# Editing a minibinder against a MarR family regulator

The surface this binder covers is mostly helical, with a few loop residues along it, and it mixes oily and aromatic side chains with serines, asparagines and charged groups. It belongs to a DNA-binding MarR family transcriptional regulator from Bacillaceae. Every structure and binding effect described here is computed, not measured.

Target sequence: MIYRELFKEYHAMHRPYMNMLNELLSKHQLFSSQWGIMRTLKLEGPKNIVEIASIFYIEKPSASNLVRKLAELGYVEAVQGKDKREKIIRLTQQGETVFTEVSETIDAFLSSIVEGISEEDQRTVISALETIRKNLLK

Starting minibinder, 73 residues: SEEEKRFKARLEELVKAFQEAKKKHDYEEMERVYNEIFNLPQDLVLKYMSKGFKEKLQKFGERLARFYERIFQ

Modelled complex:
């Protein structure tokens, strides 16, 4: 019943993994939702509130509140787009700095928790997880 | 038992906090309460939490997962 042991370990890992990730984010006063928005703005460029709500499948007021909290932290700002009626959200300079610091911290954390696992074994786990995901989506 | 009563009272407090945050579209507070619920003894949470609220939490967790997916892209 090896597959029972597989999912037992997955569940046992999930909570400590998420708790540590959230703790790392909290040092910059961030929740995962706010970090997700910052990463999206960094990698895909400025977006309006409707686009943010659509990307994350959340209600427009919820996206607006998340962005407002990020703006209060100084990490994002609203600027006038090409169309003067359009407001777009982008990272501030402070937001860019925080993005880099958090990214480096997350990378260090991820590297540390896979210590002792070979690249070959990591690739095997990736393939297995991809297969499981495809079976769930059938 | 008094321990059971305290657990149930704490769980009810968290459920109420989550529902209030949802009404206000306070996603930050919803996420905070979500994480707090999942740090409780899950066998007791499953025993005392209503099926309807479990479904609400599951849906919220799926939305949170979309944010986490972006962490690694």
């Amino acid at each position: 019943m090896i597959y029972r042991e597989l999912f037992k370990e997955y569940h046992a890992m999930h909570r400590p993994y998420m708790n540590m990730l959230n703790e790392l984010l909290s040092k910059h006063q961030l929740f995962s939702s706010q970090w997700g928005i910052m990463r999206t703005l960094k990698l895909e460029g400025p977006k309006n509130i409707v686009e943010i709500a659509s990307i994350f499948y959340i209600e427009k007021p919820s996206a607006s509140n998340l962005v407002r909290k990020l703006a209060e932290l100084g990490y994002v700002e609203a600027v006038q787009g090409k169309d003067k009626r359009e407001k777009i959200i982008r990272l501030t300079q402070q937001g860019e700095t925080v993005f880099t610091e958090v990214s480096e911290t997350i990378d260090a954390f991820l590297s540390s928790i896979v210590e002792g696992i070979s690249e070959e074994d990591q690739r095997t786990v990736i393939s297995a997880l991809e297969t499981i995901r495809k079976n769930l989506l059938k | 038992s008094e321990e059971e009563k305290r657990f149930k009272a704490r769980l009810e407090e968290l459920v109420k906090a989550f529902q209030e945050a949802k009404k206000k579209h306070d996603y930050e507070e919803m996420e905070r309460v979500y994480n707090e619920i999942f740090n409780l003894p899950q066998d007791l949470v499953l025993k005392y939490m209503s099926k309807g609220f479990k479904e609400k939490l599951q849906k919220f967790g799926e939305r949170l997962a979309r944010f986490y997916e972006r962490i690694f892209q």

The binder meets the target mainly through helices 2 and 4 and the turn after helix 1. Each round edits the incumbent, the best design so far, and is judged against it. Edited positions always belong to the binder.

## Round 1: Y to F at position 27, A to S at position 65

Predicted engagement of the target intensifies with these edits. Y27, in helix 2, rests against target S33, I58 and L66; F27 keeps that seat and also reaches target S62. Shedding the hydroxyl plausibly suits these partly oily surroundings. Position 65, in helix 4, makes no lasting contact either way, though its share of the gain cannot be separated. Both edits carry forward.

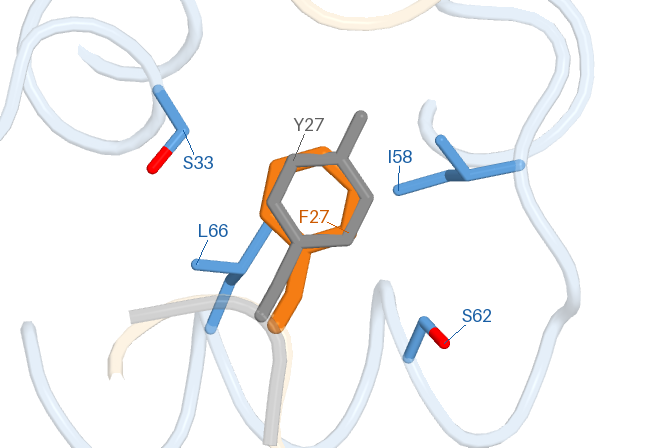
Y to F at position 27 near target S33, I58, S62 and L66, with the old side chain gray, the new one orange and target residues blue. Only one of the repeated predictions is pictured each time, with dashes for its possible hydrogen bonds; the description keeps to bonds found in a majority of the models.

## Round 2: H to G at position 25, F to E at position 27

It seems from the prediction that this pair is very unfavorable to binding. In the incumbent, loop residue H25 leans on target P61 and hydrogen-bonds through the backbone to target N65. The variant cannot be placed reliably. Likely liabilities are a looser loop and a charge beside target I58 and L66.

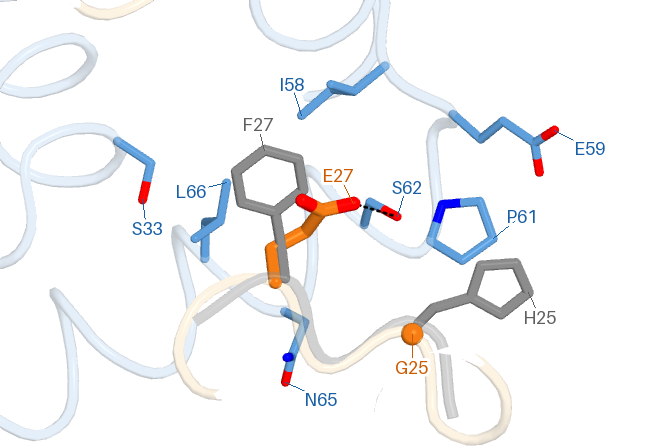
H to G at position 25 and F to E at position 27, with target I58, P61, N65 and L66.

## Round 3: H to L at position 25, F to W at position 38

This binder is a weaker predicted hit than the incumbent. L25 touches target E59 and P61, but the backbone bonds from binder positions 24 and 25 to target N65 disappear. In helix 2, W38 trades the phenylalanine's packing against target H14 and R15 for a backbone bond to R15. Either loss could matter.

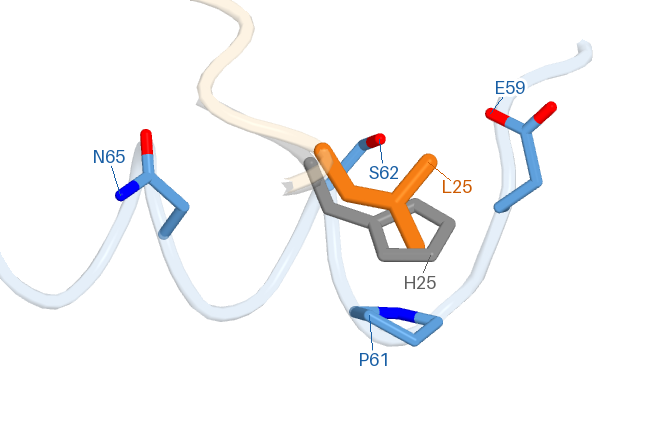
H to L at position 25, with target E59, P61, S62 and N65.

## Round 4: H to R at position 25, F to M at position 67

For binding, these edits are predicted to be very harmful, and no dependable complex emerges. F67, in helix 4, normally nestles among target S33, F56, I58 and L66. Flexible methionine may fill that space less well than a flat ring, although the long, charged arginine in the loop could also be responsible.

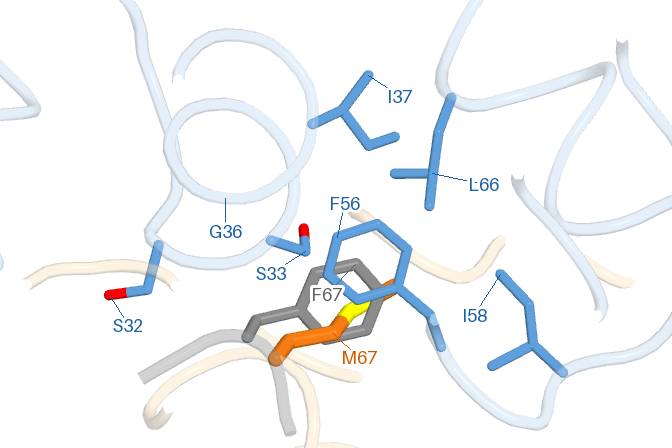
F to M at position 67, with target S33, F56, I58 and L66.

## Round 5: H to K at position 25, F to I at position 67

Modelled engagement wanes sharply, again without a trustworthy placement. Isoleucine is oily, but shorter than phenylalanine and branched near the backbone, so it may not span the patch around target F56. The accompanying positive charge at position 25 once more blurs the cause.

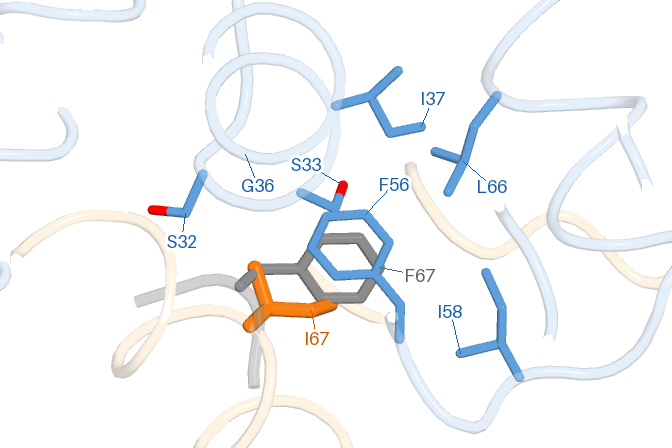
F to I at position 67, with target S33, F56, I58 and L66.

## Round 6: F to Q at position 27, E to K at position 31

These edits appear strongly unfavorable to predicted binding, leaving the binder's placement uncertain. The incumbent's E31, in helix 2, hydrogen-bonds to both the backbone and side chains of target S32 and S33. A carboxylate accepts such bonds, which lysine's charged tip cannot do. Glutamine also puts a polar group where F27 meets oily residues.

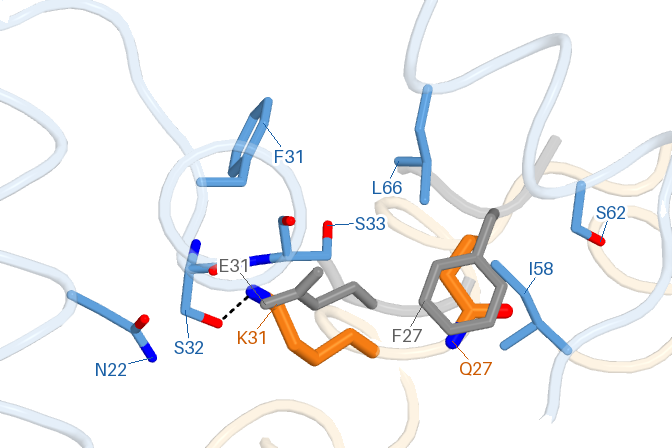
F to Q at position 27 and E to K at position 31, with target S32, S33, I58 and L66.

## Round 7: L to A at position 46, Y to Q at position 68, I to A at position 71

The resulting binder is a stronger predicted hit than the incumbent. In helix 4, Q68 retains the tyrosine's contact with target M18 and hydrogen bond to target S32, while giving up target L21 and N22. A71 stays against target W35, lets go of L21, and moves its backbone bond from target R39 to W35.

Binder F72 now touches target M18 and leaves target L110, so smaller neighbors may let the helix settle differently. Position 46, in helix 3, stays off the interface. No single edit can take the credit, and all three carry forward.

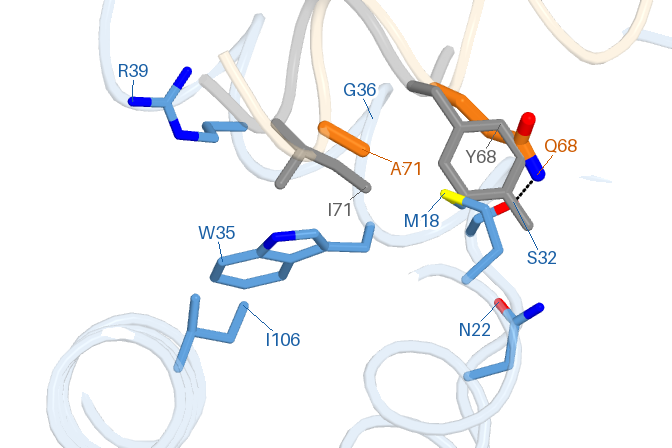
Y to Q at position 68 and I to A at position 71, with target M18, S32, W35 and R39.

## Round 8: E to V at position 31, F to W at position 38

The computed effect on binding is severely harmful. Valine's side chain cannot hydrogen-bond, and position 31 loses its hold on target F31, S32 and S33. W38 likewise loses target R15. Binder E28 picks up a bond to target S33, apparently a poor substitute for the original network.

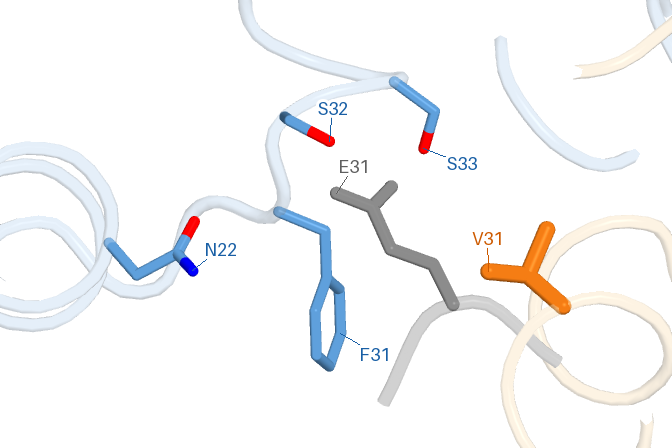
E to V at position 31, with target F31, S32 and S33.

## Round 9: Q to E at position 68, A to M at position 71

Predicted engagement wanes with this pair. E68 still touches target M18 but drops the hydrogen bond to target S32. M71 reaches target L21, while binder F72 loses target M18, L21 and L25. The longer methionine may be taking space that the neighboring ring uses better.

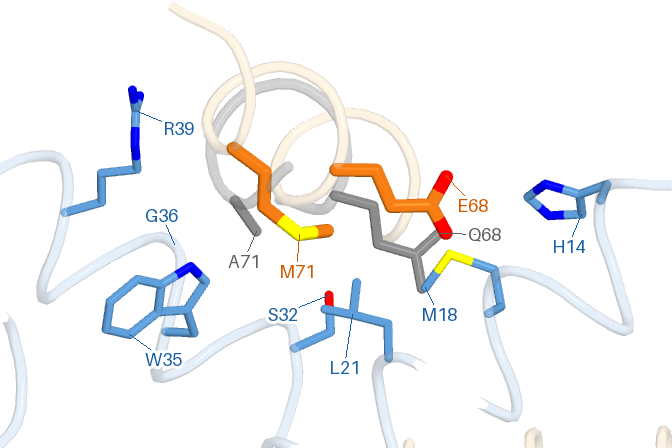
Q to E at position 68 and A to M at position 71, with target M18, L21, S32 and W35.

## Round 10: F to Y at position 67, Q to S at position 68

In the model, these edits seem highly unfavorable to binding. Y67 keeps target S33 and F56 and adds G36, but loses the oily I37, I58 and L66, suggesting that its hydroxyl is poorly accommodated. S68, perhaps too short, no longer contacts target M18 or S32.

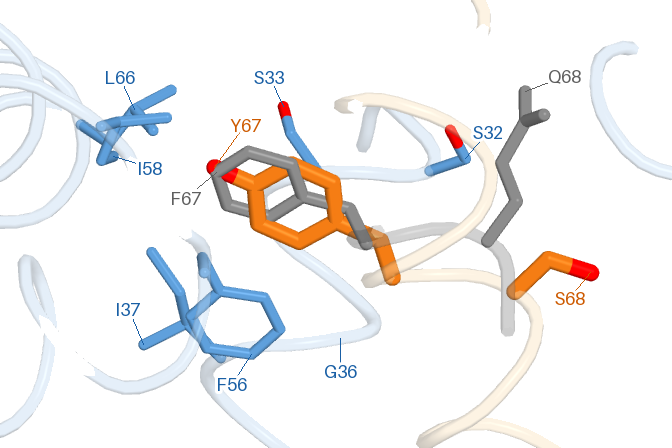
F to Y at position 67 and Q to S at position 68, with target S32, F56, I58 and L66.

## Round 11: R to P at position 32, F to P at position 67

This variant is a far weaker predicted hit, with no credible binding arrangement. It gives up binder R32, which lies against target F31, along with the ring at position 67. Proline lacks the backbone NH that a helix relies on, so helices 2 and 4 may both be distorted.

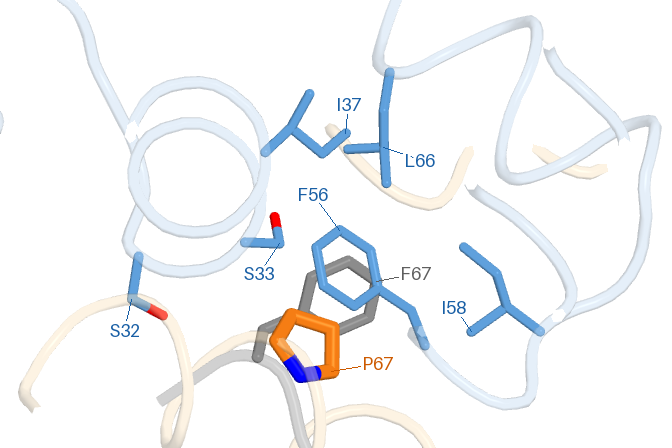
F to P at position 67, with target I37, F56, I58 and L66.

## Round 12: F to L at position 27, F to D at position 67

For binding, this pair is computed to be very harmful, and the complex is left unresolved. Both original rings contact target I58 and L66. Leucine at least preserves the oily character; aspartate, a short charged group facing a hydrophobic patch, is the likelier culprit.

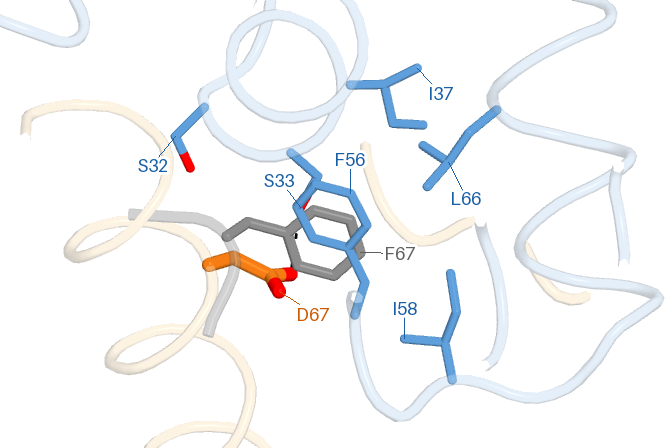
F to D at position 67, with target I37, F56, I58 and L66.

## Round 13: E to P at position 28, F to T at position 67

Engagement is predicted to wane. The small T67 touches target S33 and F56 but falls short of I37, I58 and L66. In helix 2, P28 keeps target F31 and K69 and adds L66, but loses the hydrogen bond to Q34. The backbone bonds to target N65 also vanish. The contacts do not explain why this decline is milder than others involving position 67.

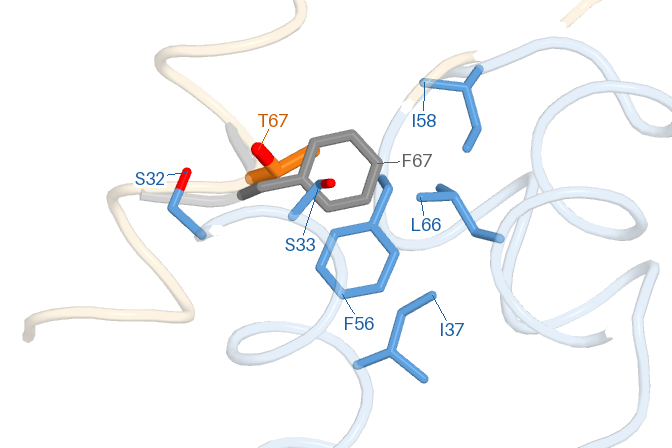
F to T at position 67, with target S33, F56, I58 and L66.

## Round 14: E to K at position 31, F to Y at position 67

The prediction suggests these edits are deeply unfavorable to binding, and offers no reliable placement. Each has already appeared in a much poorer variant. Together they remove the acceptor facing target S32 and S33 and add a hydroxyl at the oily patch.

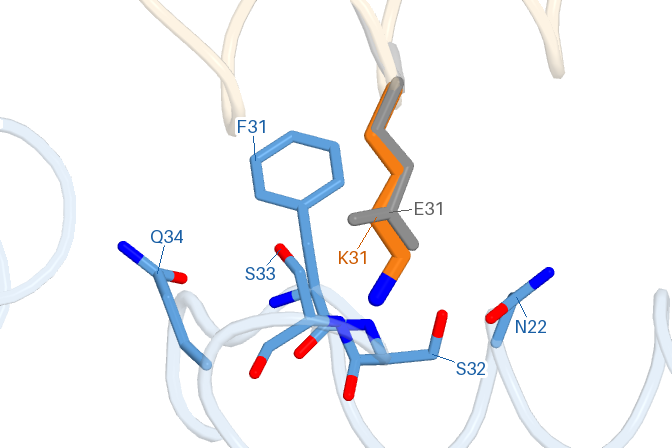
E to K at position 31, with the variant laid onto the earlier design's pose beside target F31, S32 and S33.

## Round 15: A to L at position 71, F to E at position 72

This binder is a weaker hit in the model. The incumbent's F72, near the end of helix 4, sits among target M18, L21, L25, S32, W35 and I106. E72 only grazes target Y17 and R39, as might be expected of a charge avoiding an oily pocket. L71 touches target S32 and W35 but loses the backbone bond to W35, and binder Q68 loses its bond to target S32.

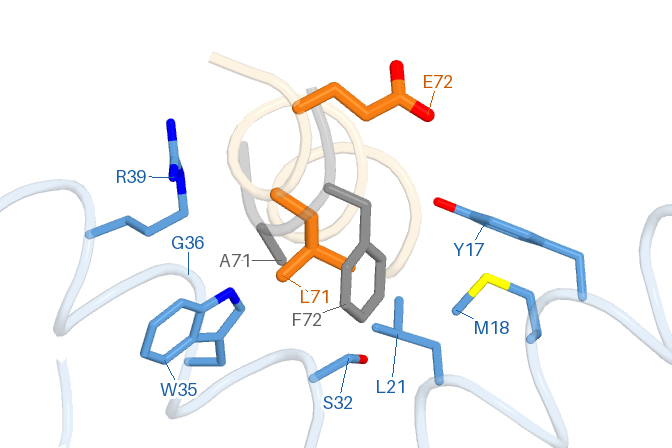
A to L at position 71 and F to E at position 72, with target M18, L21 and W35.

## Round 16: E to R at position 31, R to S at position 66

These edits do heavy harm to predicted binding, and the binder finds no convincing position. Like lysine, arginine cannot stand in for the carboxylate facing target S32 and S33. Serine also removes the long side chain with which binder R66, in helix 4, lies against target F56 and Y57.

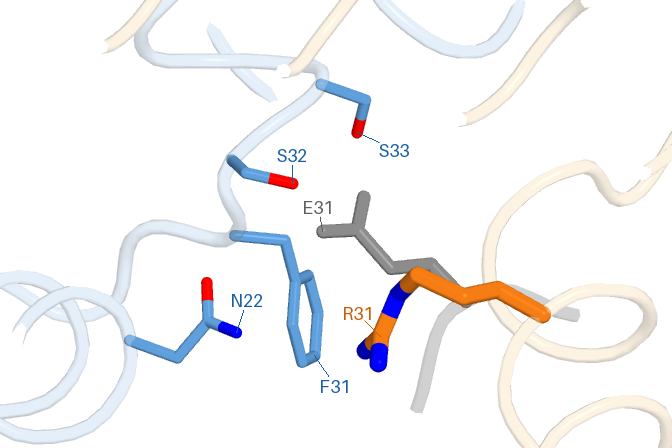
E to R at position 31, with target F31, S32 and S33.

## Round 17: D to T at position 26, F to M at position 38

Computed engagement intensifies. Loop position 26 only brushes target N65, before and after. M38 keeps the packing against target R15 without the backbone bond, and binder N35 gains a hydrogen bond to that arginine, while binder E28 loses its bond to target Q34. Flexible methionine may give the arginine room, though the edits are not separated. Both carry forward.

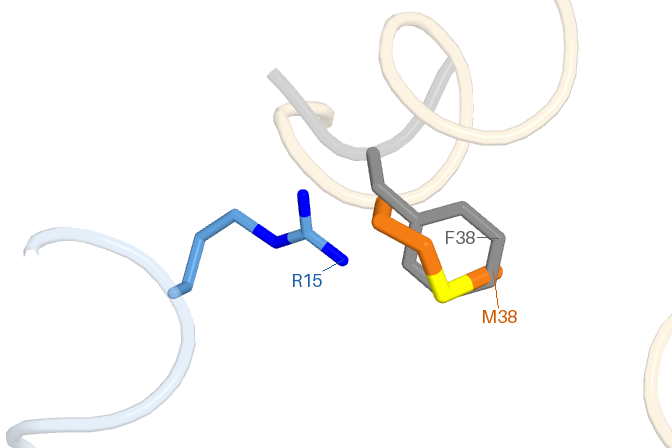
F to M at position 38, with target R15.

## Round 18: H to F at position 25, T to D at position 26, Q to N at position 73

This combination seems inconsequential for predicted binding. F25 preserves the contact with target P61 and the backbone bond to N65, and adds target E59 and S62. D26 still only brushes target N65, while terminal N73 makes a backbone bond to target R39. Losing the bond between binder N35 and target R15 may offset these gains. The incumbent stays.

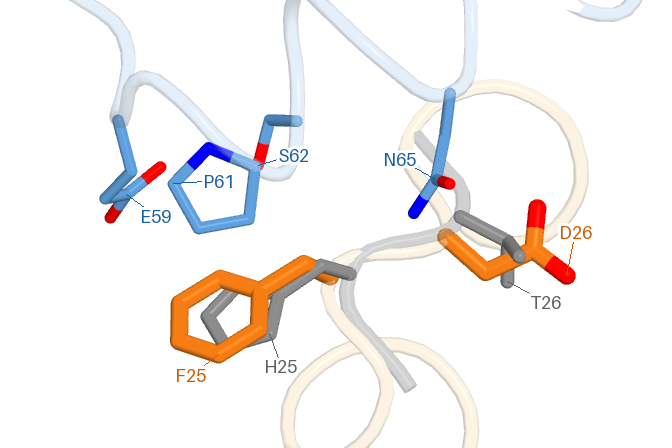
H to F at position 25 and T to D at position 26, with target E59, P61, S62 and N65.

## The final design

The best design comes from round 17 and carries T26, F27, M38, A46, S65, Q68 and A71. Its predicted binding is far better than the starting design's, and its interface is modelled with confidence.

Final sequence: SEEEKRFKARLEELVKAFQEAKKKHTFEEMERVYNEIMNLPQDLVAKYMSKGFKEKLQKFGERLSRFQERAFQ

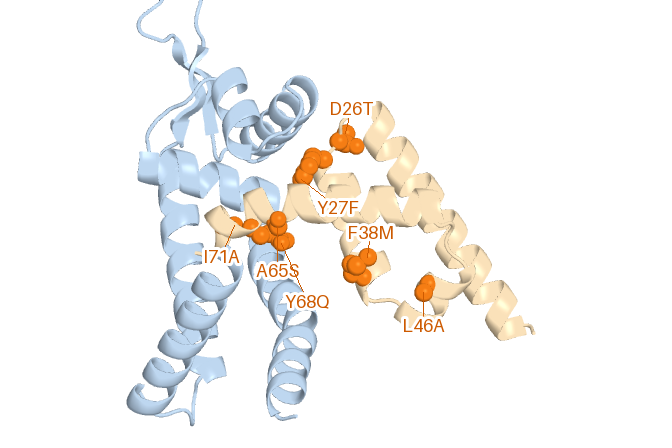
The final complex, with the target pale blue, the binder pale orange and side chains that differ from the start as orange spheres.

## What this target wants from a binder

Because edits always come in groups, individual preferences remain inferences. The predictions favor phenylalanine at binder positions 27 and 67, sharing target S33, I58 and L66, and at 72, in the pocket around target M18, L21 and W35. They favor glutamate at 31, hydrogen-bonded to target S32 and S33, with glutamine at 68 also bonding to that S32.

Around this core, the favored design has a small alanine at 71, methionine at 38 against target R15, and a loop that keeps its backbone bonds to target N65, with histidine or apparently phenylalanine at 25. Binder E28, R63 and R70 form salt bridges with target K69, E59 and E44, respectively.

The predictions argue against replacing F67, even with tyrosine or another oily residue, and against polar or charged side chains at 27 and 72. Variants with a positive charge or valine at 31, tryptophan at 38, or proline in the contacting helices also fare worse.